Student: The target is the DNA primase DnaG from Nanoarchaeum equitans: MAKFAPVQYKYIIKAEFEIDGIVDREDIIGAIFGQTEGLLGMELDLRELQKQGKLGRIEVEYKRVGNKTIGTITIPTSLKAVETSLIAAAIETVDRVGPAKARFRVKEIVDVRSSKREYIRNRAKELFVQLLSKTAPDIEELRRELEEAYYSKQLIEYGEEKLPAGPLVEKSDEIILVEGRADVVNLVKHGILNVLGMNGINIPKSVVELSKRKKVTLFIDGDRGGELVLRNLLAAGADIDYVAVAPPGREVEELTNKEILKALKSKIPLEQYIKNLRISINNDENKEKYKELLSKVFDTKKAIVFDEQFNIIDEKPLEEIDKLPSAYGIAIDKILDNETYAKIKGKYQLILALDSNVNAQERVITLKDIQ

The starting binder is a nanobody: EVQLVESGGGVVQPGGSLRLSCAASGFSFSSYYLYWYRQAAGIERELIASISRGGETNYVDSVKGRFTISRDNSENTMYLQMNSLRAEDTGLYYCAAKSYTYGKNPQWYEYWGQGTLVTVSS

This is the structural model for those sequences.
Amino acid sequence: MAKFAPVQYKYIIKAEFEIDGIVDREDIIGAIFGQTEGLLGMELDLRELQKQGKLGRIEVEYKRVGNKTIGTITIPTSLKAVETSLIAAAIETVDRVGPAKARFRVKEIVDVRSSKREYIRNRAKELFVQLLSKTAPDIEELRRELEEAYYSKQLIEYGEEKLPAGPLVEKSDEIILVEGRADVVNLVKHGILNVLGMNGINIPKSVVELSKRKKVTLFIDGDRGGELVLRNLLAAGADIDYVAVAPPGREVEELTNKEILKALKSKIPLEQYIKNLRISINNDENKEKYKELLSKVFDTKKAIVFDEQFNIIDEKPLEEIDKLPSAYGIAIDKILDNETYAKIKGKYQLILALDSNVNAQERVITLKDIQ
Amino acid sequence: EVQLVESGGGVVQPGGSLRLSCAASGFSFSSYYLYWYRQAAGIERELIASISRGGETNYVDSVKGRFTISRDNSENTMYLQMNSLRAEDTGLYYCAAKSYTYGKNPQWYEYWGQGTLVTVSS
């Protein structure tokens, strides 16, 4: 058995039950596991969570009262409040124990480490409202809905278009402009309160007018969609001062606090951003060399490493890709996936591949990019 | 074929004793909750005793202290020991076995015997 540290539980779920019959303790526990199976997906499956040590032993106390079994269960968990509340709600769906009808009701979720009762109550109420929906929602979607409901109360509406905004958008001399409501919610969640969102593909007149009065930093996604937003803003006559870009392939709405702060600190003047785009386009002078290297590796099941002059240094079968030396670049005869990237991360500045499923920190050029 | 067969019924004087048996074939009692029901003339069938898979027992008030339910999983048989019988214990006695399986395709299993007659009269 692997040695591990004692599990530190964060929350304890306490629920009451009434069962219309005399049942064994093992069947109470079995019903909880059996009737919640598949409701919350694999990541929140109670058996899997218990195997991982994230869910403690289910403790059951009960009495026989006539032909009924009445009692309580206690479930410790090391999960966060949202996941704990989802599990608690799933337990209330248990309606049979063995051959008997049953009713479960969560009485409370206790914070073992800190006393934040009001926060937990609010989150649990939000979770109940969403679970009253008749569909089995995606758990990541449900998590986002709970957070959106909480932080949406801090948003205001700006302009005739009723744009989503942080509460300081009017008072601040500087505005962070983002594409949509989900981005606004995420920035407000992380304490950025001078943020303004746009609803849809048309550039709102209120945004254009505001941009002429205040300093505007456009905070865009790390893909081609972000560049399109900038072009549309400029065509509409908006006065954008700075551009901040999410990490490559990342959306502003999904960024962590650290990523948001880093991107905003790394903002650049609009003129410099446009210049950088033109420099990237002008890298076409190496385009024929990229084509040549990809052609050499195509359908060979090999990888080729090369120097800054695009001279081949080494080549090996894809199975031995981890044995290739570090170099300026690598060309591979496959789609860049997470497994392959893990083997080459940090060894090269440039990756040439057939296609990519990965948001690599290095520059990736695919067949689609050089057609 | 799945069957439950009761036996041991008969005519007995008030204050007497009987022992009913219920034998299962075609399945194992070990996964089932087991029950004795009683039906007097003109009355709905009533649950009088139950025993869980783990041996936990329960009785209706009218038979507490007089009747004892038990099970022998190795012989696939359930018993009802009836002592201090009264005229109102007259009726048709049924055994039942019930189980519920959880998961993706939940299944309810419920089997009944044909009954054995108990008559308490002088």

How does it sit?

Tutor: Every structure and binding outcome here is computed, and none is measured. Numbering runs sequentially along each chain, not by an antibody scheme.

The binder's CDR2 loop gathers around target D24, hydrogen bonding through S52 and the backbones of R53 and G54. Binder R53 and E56 form salt bridges with target D27 and R64, respectively, while N58 meets target I22 and N67. From CDR1, Y33 lies against target V23, D27 and P99. In CDR3, K98, Y100 and W108 cover the target's R96 to P99 loop, and Y102 rests on a helix at G30, A31, G34 and Q35.

Student: What does S50Y+W108L do to the binder?

Tutor: Predicted binding is stronger, so this variant becomes the baseline, the design that further changes build on. In CDR2, S50 has no stable contact, whereas tyrosine reaches target I22 and hydrogen bonds to its backbone. The smaller leucine at 108 keeps target P99 but gives up R96. The pose also shifts, and binder Y102 leaves target G30. Neither change can be credited alone.

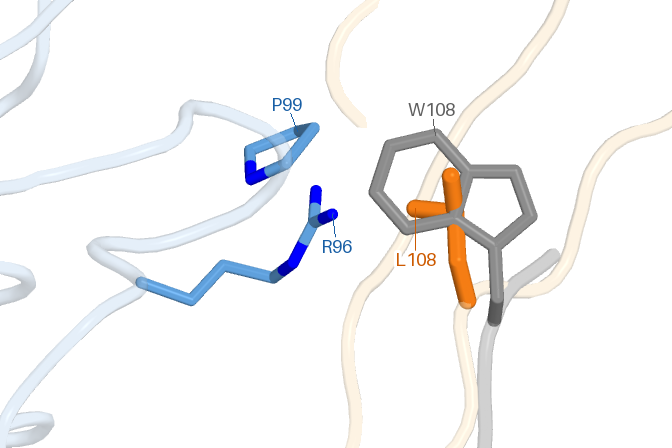
W108L beside target R96 and P99, with the old side chain gray, the new one orange and target residues blue. Here and below, any dashes link polar atoms that lie close in one sampled model; the text counts only contacts that most of the models share.

Student: What about R53H in CDR2?

Tutor: Predicted affinity is far lower, and the baseline stays. Arginine pairs with target D27 while its backbone bonds to D24; with histidine, the binder has no reliable placement. Histidine is shorter and mostly uncharged, so losing the salt bridge is a plausible cause.

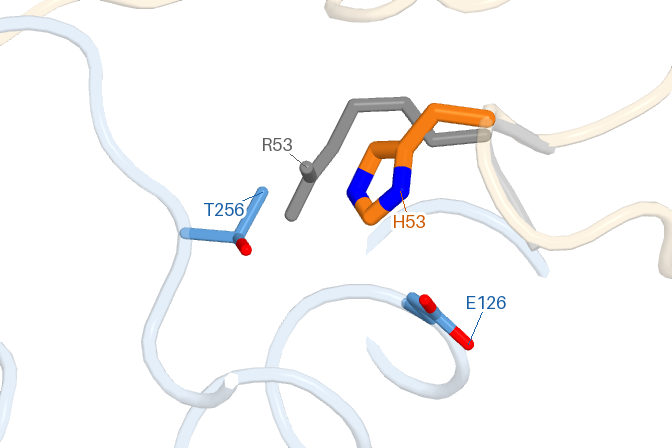
R53H, with the old binder laid onto the new pose and target E126 and T256 drawn.

Student: And Y50Q?

Tutor: It is predicted to strengthen binding and is carried forward. Glutamine still lies against target I22, but hydrogen bonds to N67 instead of the I22 backbone. A slimmer side chain may fit better between these loops, though the pose moves too.

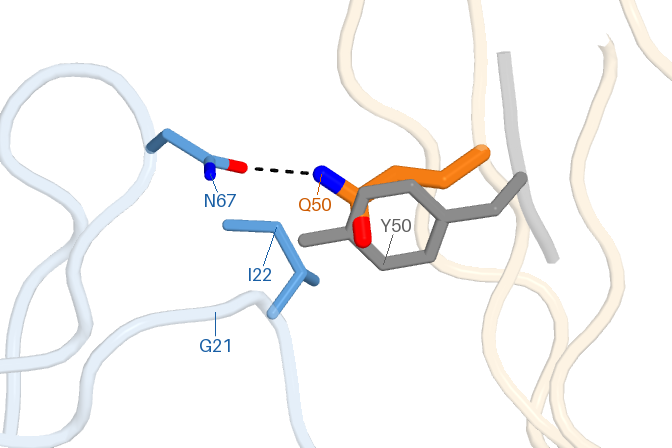
Y50Q with target G21, I22 and N67.

Student: How does Q50S+G103D fare?

Tutor: Predicted affinity is about the same, so the baseline keeps Q50 and G103. Serine gives up the I22 contact and the hydrogen bond, only grazing target N67. In CDR3, G103 brushes target G34, while aspartate finds no lasting partner. Glutamine's contacts may be dispensable, unless the two changes offset each other.

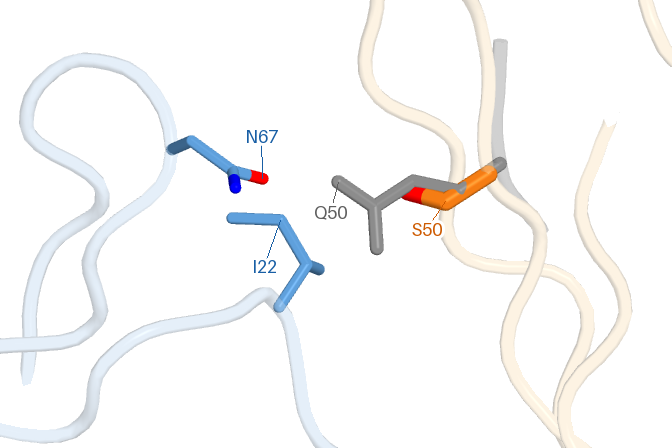
Q50S with target I22 and N67.

Student: And Q50S+G54S?

Tutor: Again predicted binding is essentially unchanged, and neither change is kept. S50 only skims target I22. S54 retains glycine's backbone bond to target D24 and adds another hydrogen bond to it, while binder R53 gains a salt bridge with target E26. Extra polar contacts need not bring a net gain, perhaps because those groups must give up water to form them.

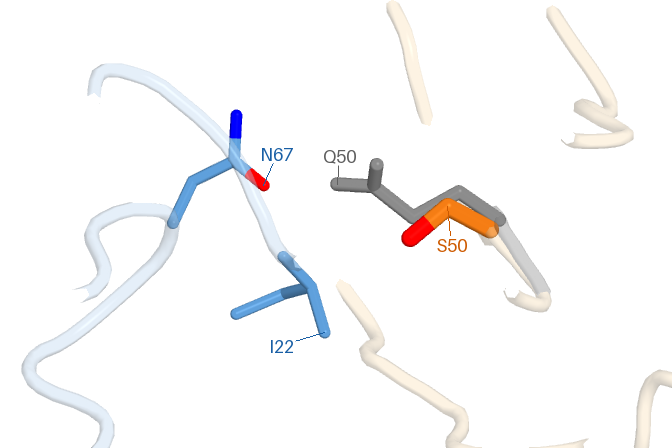
Q50S in this variant, beside target I22 and N67.

Student: What happens with Y102W in CDR3?

Tutor: This variant is less likely to bind, by the model, so Y102 stays. Tryptophan keeps target A31 and Q35 and reaches R96, but loses G34 and the hydrogen bond to the G98 backbone. New polar contacts from binder Q50, R53 and E56 do not compensate. Tyrosine's narrower ring and hydroxyl probably suit this spot between helix and loop.

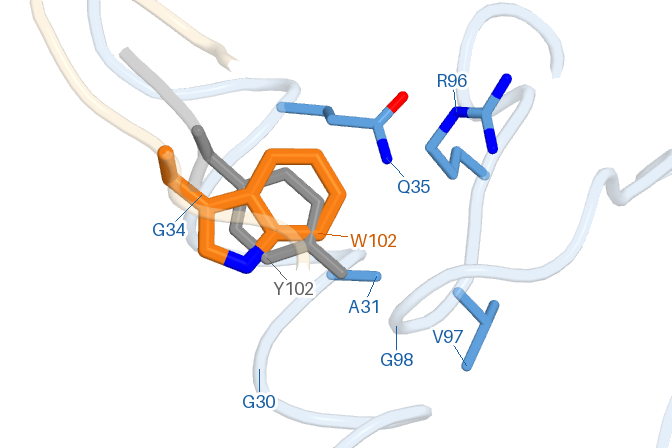
Y102W with target G30, A31, G34, Q35 and R96 to G98.

Student: What does Q50T do?

Tutor: Predicted affinity is slightly higher, and T50 joins the baseline. Threonine only brushes target I22 and N67, where glutamine has packing and a hydrogen bond, so the contacts don't explain the small gain.

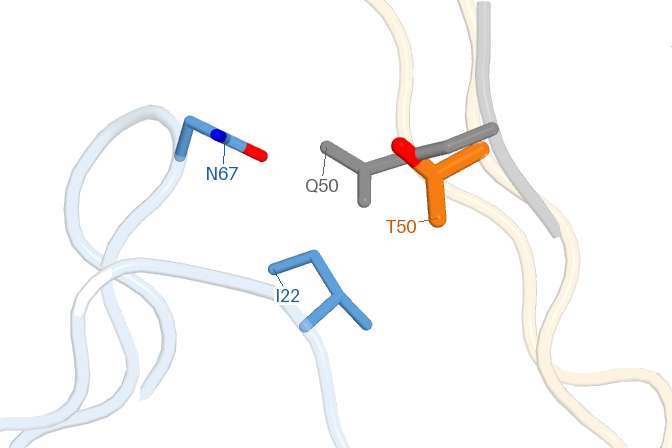
Q50T with target I22 and N67.

Student: How about T50R+S52T+N58Y, all in CDR2?

Tutor: Together they are expected to reduce affinity, and the baseline holds. Arginine replaces a light touch with packing on target I22 and a hydrogen bond to N67. T52 keeps serine's bond to target D24 and also presses against I22, V23 and D24. Y58 loses asparagine's bond to the target G66 backbone, but spreads over I22, G66 and N67. Binder E56 also reaches I22. The interface looks fuller, so contacts alone don't reveal which change hurts.

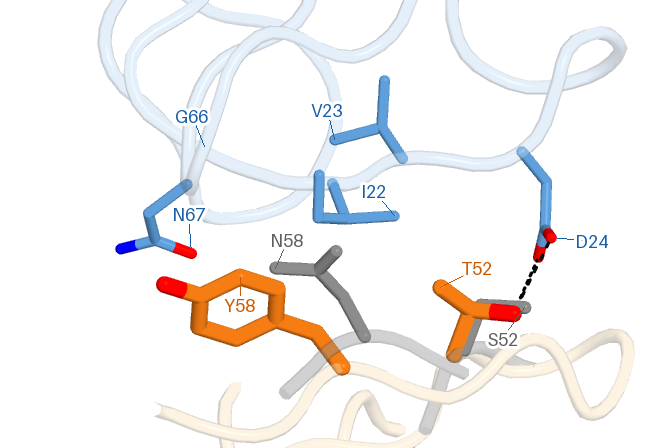
N58Y and S52T with target I22, V23, D24, G66 and N67.

Student: And T50S+T101R?

Tutor: Predicted binding is probably weaker, and the variant is set aside. Serine just grazes target I22, and CDR3 position 101 has no settled contact as either residue. Binder N58 switches its hydrogen bond from the target G66 backbone to N67. None of this gives a clear cause.

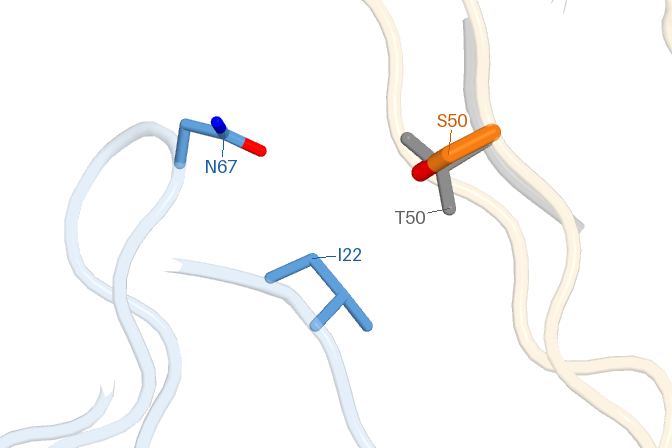
T50S with target I22 and N67.

Student: What about Y32N+T50S?

Tutor: The pair is predicted to weaken binding and is dropped. Position 32 in CDR1 has no steady hold on the target before or after, and serine loses threonine's faint contacts. Binder N58 again switches to target N67, and E56 gains packing on target I22 and R64, but Y102 loses its bond to the target G98 backbone. Y32 might support the binding loops from within the nanobody, though this variant doesn't isolate it.

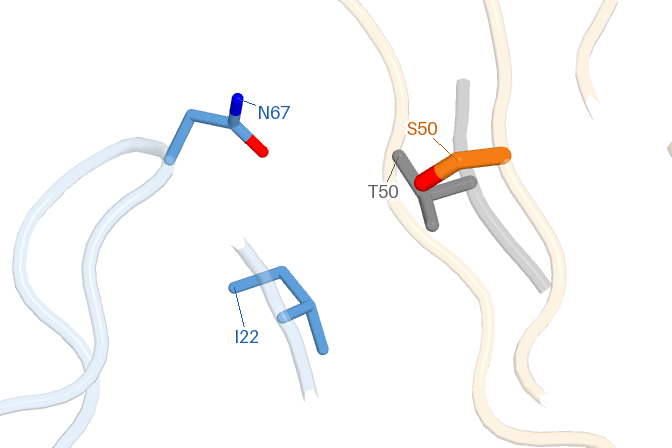
T50S in this variant, beside target I22 and N67.

Student: What comes of T50S+S52T+N58Y+S99R?

Tutor: This combination is expected to enhance affinity and becomes the baseline. T52 again adds packing on target I22, V23 and D24 while keeping the D24 bond, and Y58 trades its backbone bond for a ring across I22, G66 and N67. Neither S50 nor R99, in CDR3, engages the target consistently, whereas the old S99 brushes target P99.

The earlier variant with T52 and Y58 differs only in having R50 and S99. So a bulky, charged residue at 50 may be costly, or R99 may help indirectly, or both.

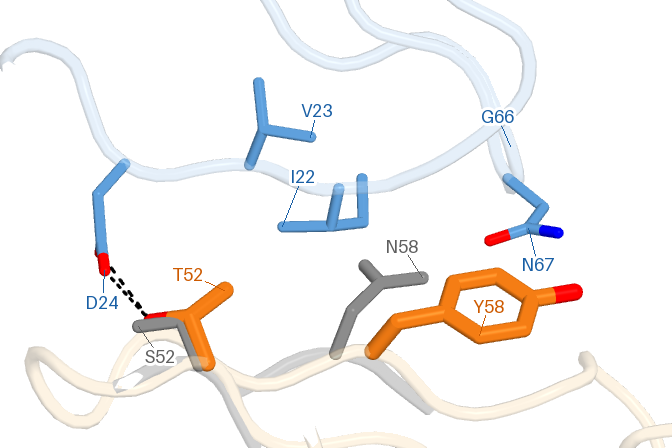
N58Y and S52T in this variant, with target I22, V23, D24, G66 and N67.

Student: And L108E in CDR3?

Tutor: Predicted affinity hardly moves, so L108 remains. Glutamate exchanges leucine's contact with target P99 for a salt bridge to R96. Binder Y102 gains hydrogen bonds to target Q35 and the R96 backbone, and the binder's G103 backbone bonds to target D173. The polar gains may simply balance the lost nonpolar contact.

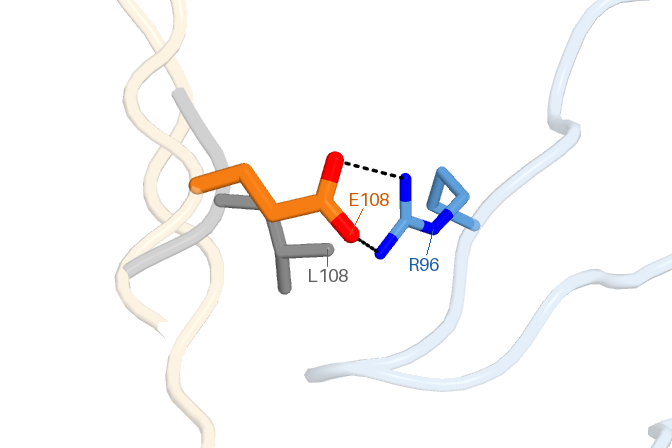
L108E with target R96, the old binder laid onto the new pose.

Student: What does G54Y do?

Tutor: It makes the design far less likely to bind, by the model, and G54 is retained. Glycine's backbone bonds to target D24, but with tyrosine no dependable pose emerges. Since serine is tolerated here in an earlier variant, the likely problem is the ring's bulk rather than a strict need for glycine.

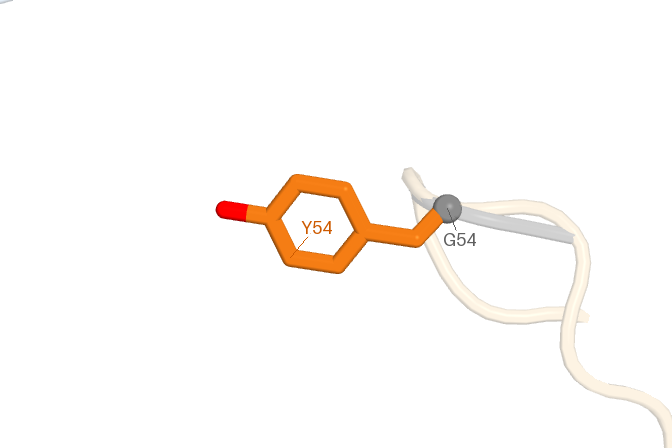
G54Y, with the old binder laid onto the new pose.

Student: And G54S+A97R+R99S?

Tutor: Predicted binding is much weaker, leaving the baseline as it is. Beforehand, G54 bonds to target D24, while A97 and R99 in CDR3 have no stable target contact; afterwards, the pose is too uncertain to read. S54 and S99 each appear in earlier variants with a defined pose, which casts suspicion on A97R. A long, charged side chain at the base of CDR3 might distort the loop, but that change isn't tested alone.

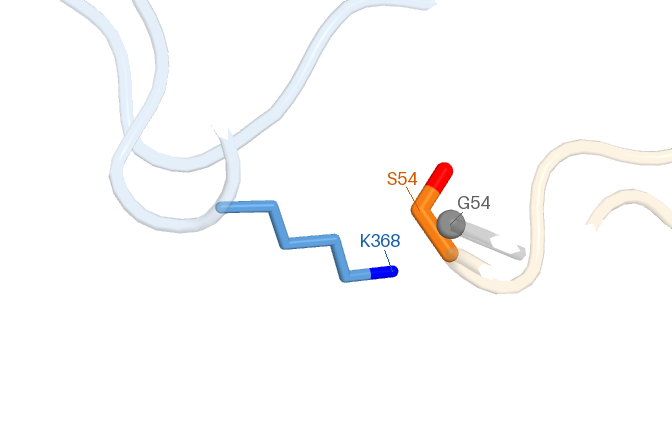
G54S, with the old binder laid onto the new pose and target K368 drawn.

Student: Which design is best overall?

Tutor: The one carrying S52T+N58Y+S99R+W108L, with position 50 back at serine. Its predicted binding is far stronger than the start's, and its interface is modelled with confidence: EVQLVESGGGVVQPGGSLRLSCAASGFSFSSYYLYWYRQAAGIERELIASITRGGETYYVDSVKGRFTISRDNSENTMYLQMNSLRAEDTGLYYCAAKRYTYGKNPQLYEYWGQGTLVTVSS

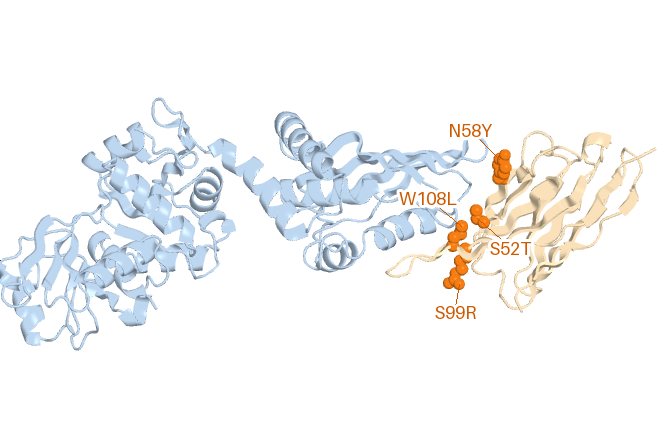
The whole final complex, with the target pale blue, the binder pale orange and side chains that differ from the start as orange spheres.

Student: So what does this target want from a binder?

Tutor: The predictions favor hydrogen bond donors and a positive charge around target D24 and D27. Binder Y33 bonds to the D24 backbone and to D27, T52 and the backbones of 53 and 54 hold D24, and R53 pairs with D27. Alongside, E56 meets target R64, while T52 and aromatic Y58 cover target I22, a pairing favored in the company of S50 and R99. In CDR3, K98, Y100 and L108 cover the target's R96 to P99 loop, with glutamate doing about as well at 108, and tyrosine at 102 links the target helix to G98.

The predictions also favor small residues at binder positions 50 and 54. They argue against histidine at 53, tyrosine at 54 and tryptophan at 102, and, less certainly, against arginine at 50 or 97 and asparagine at 32.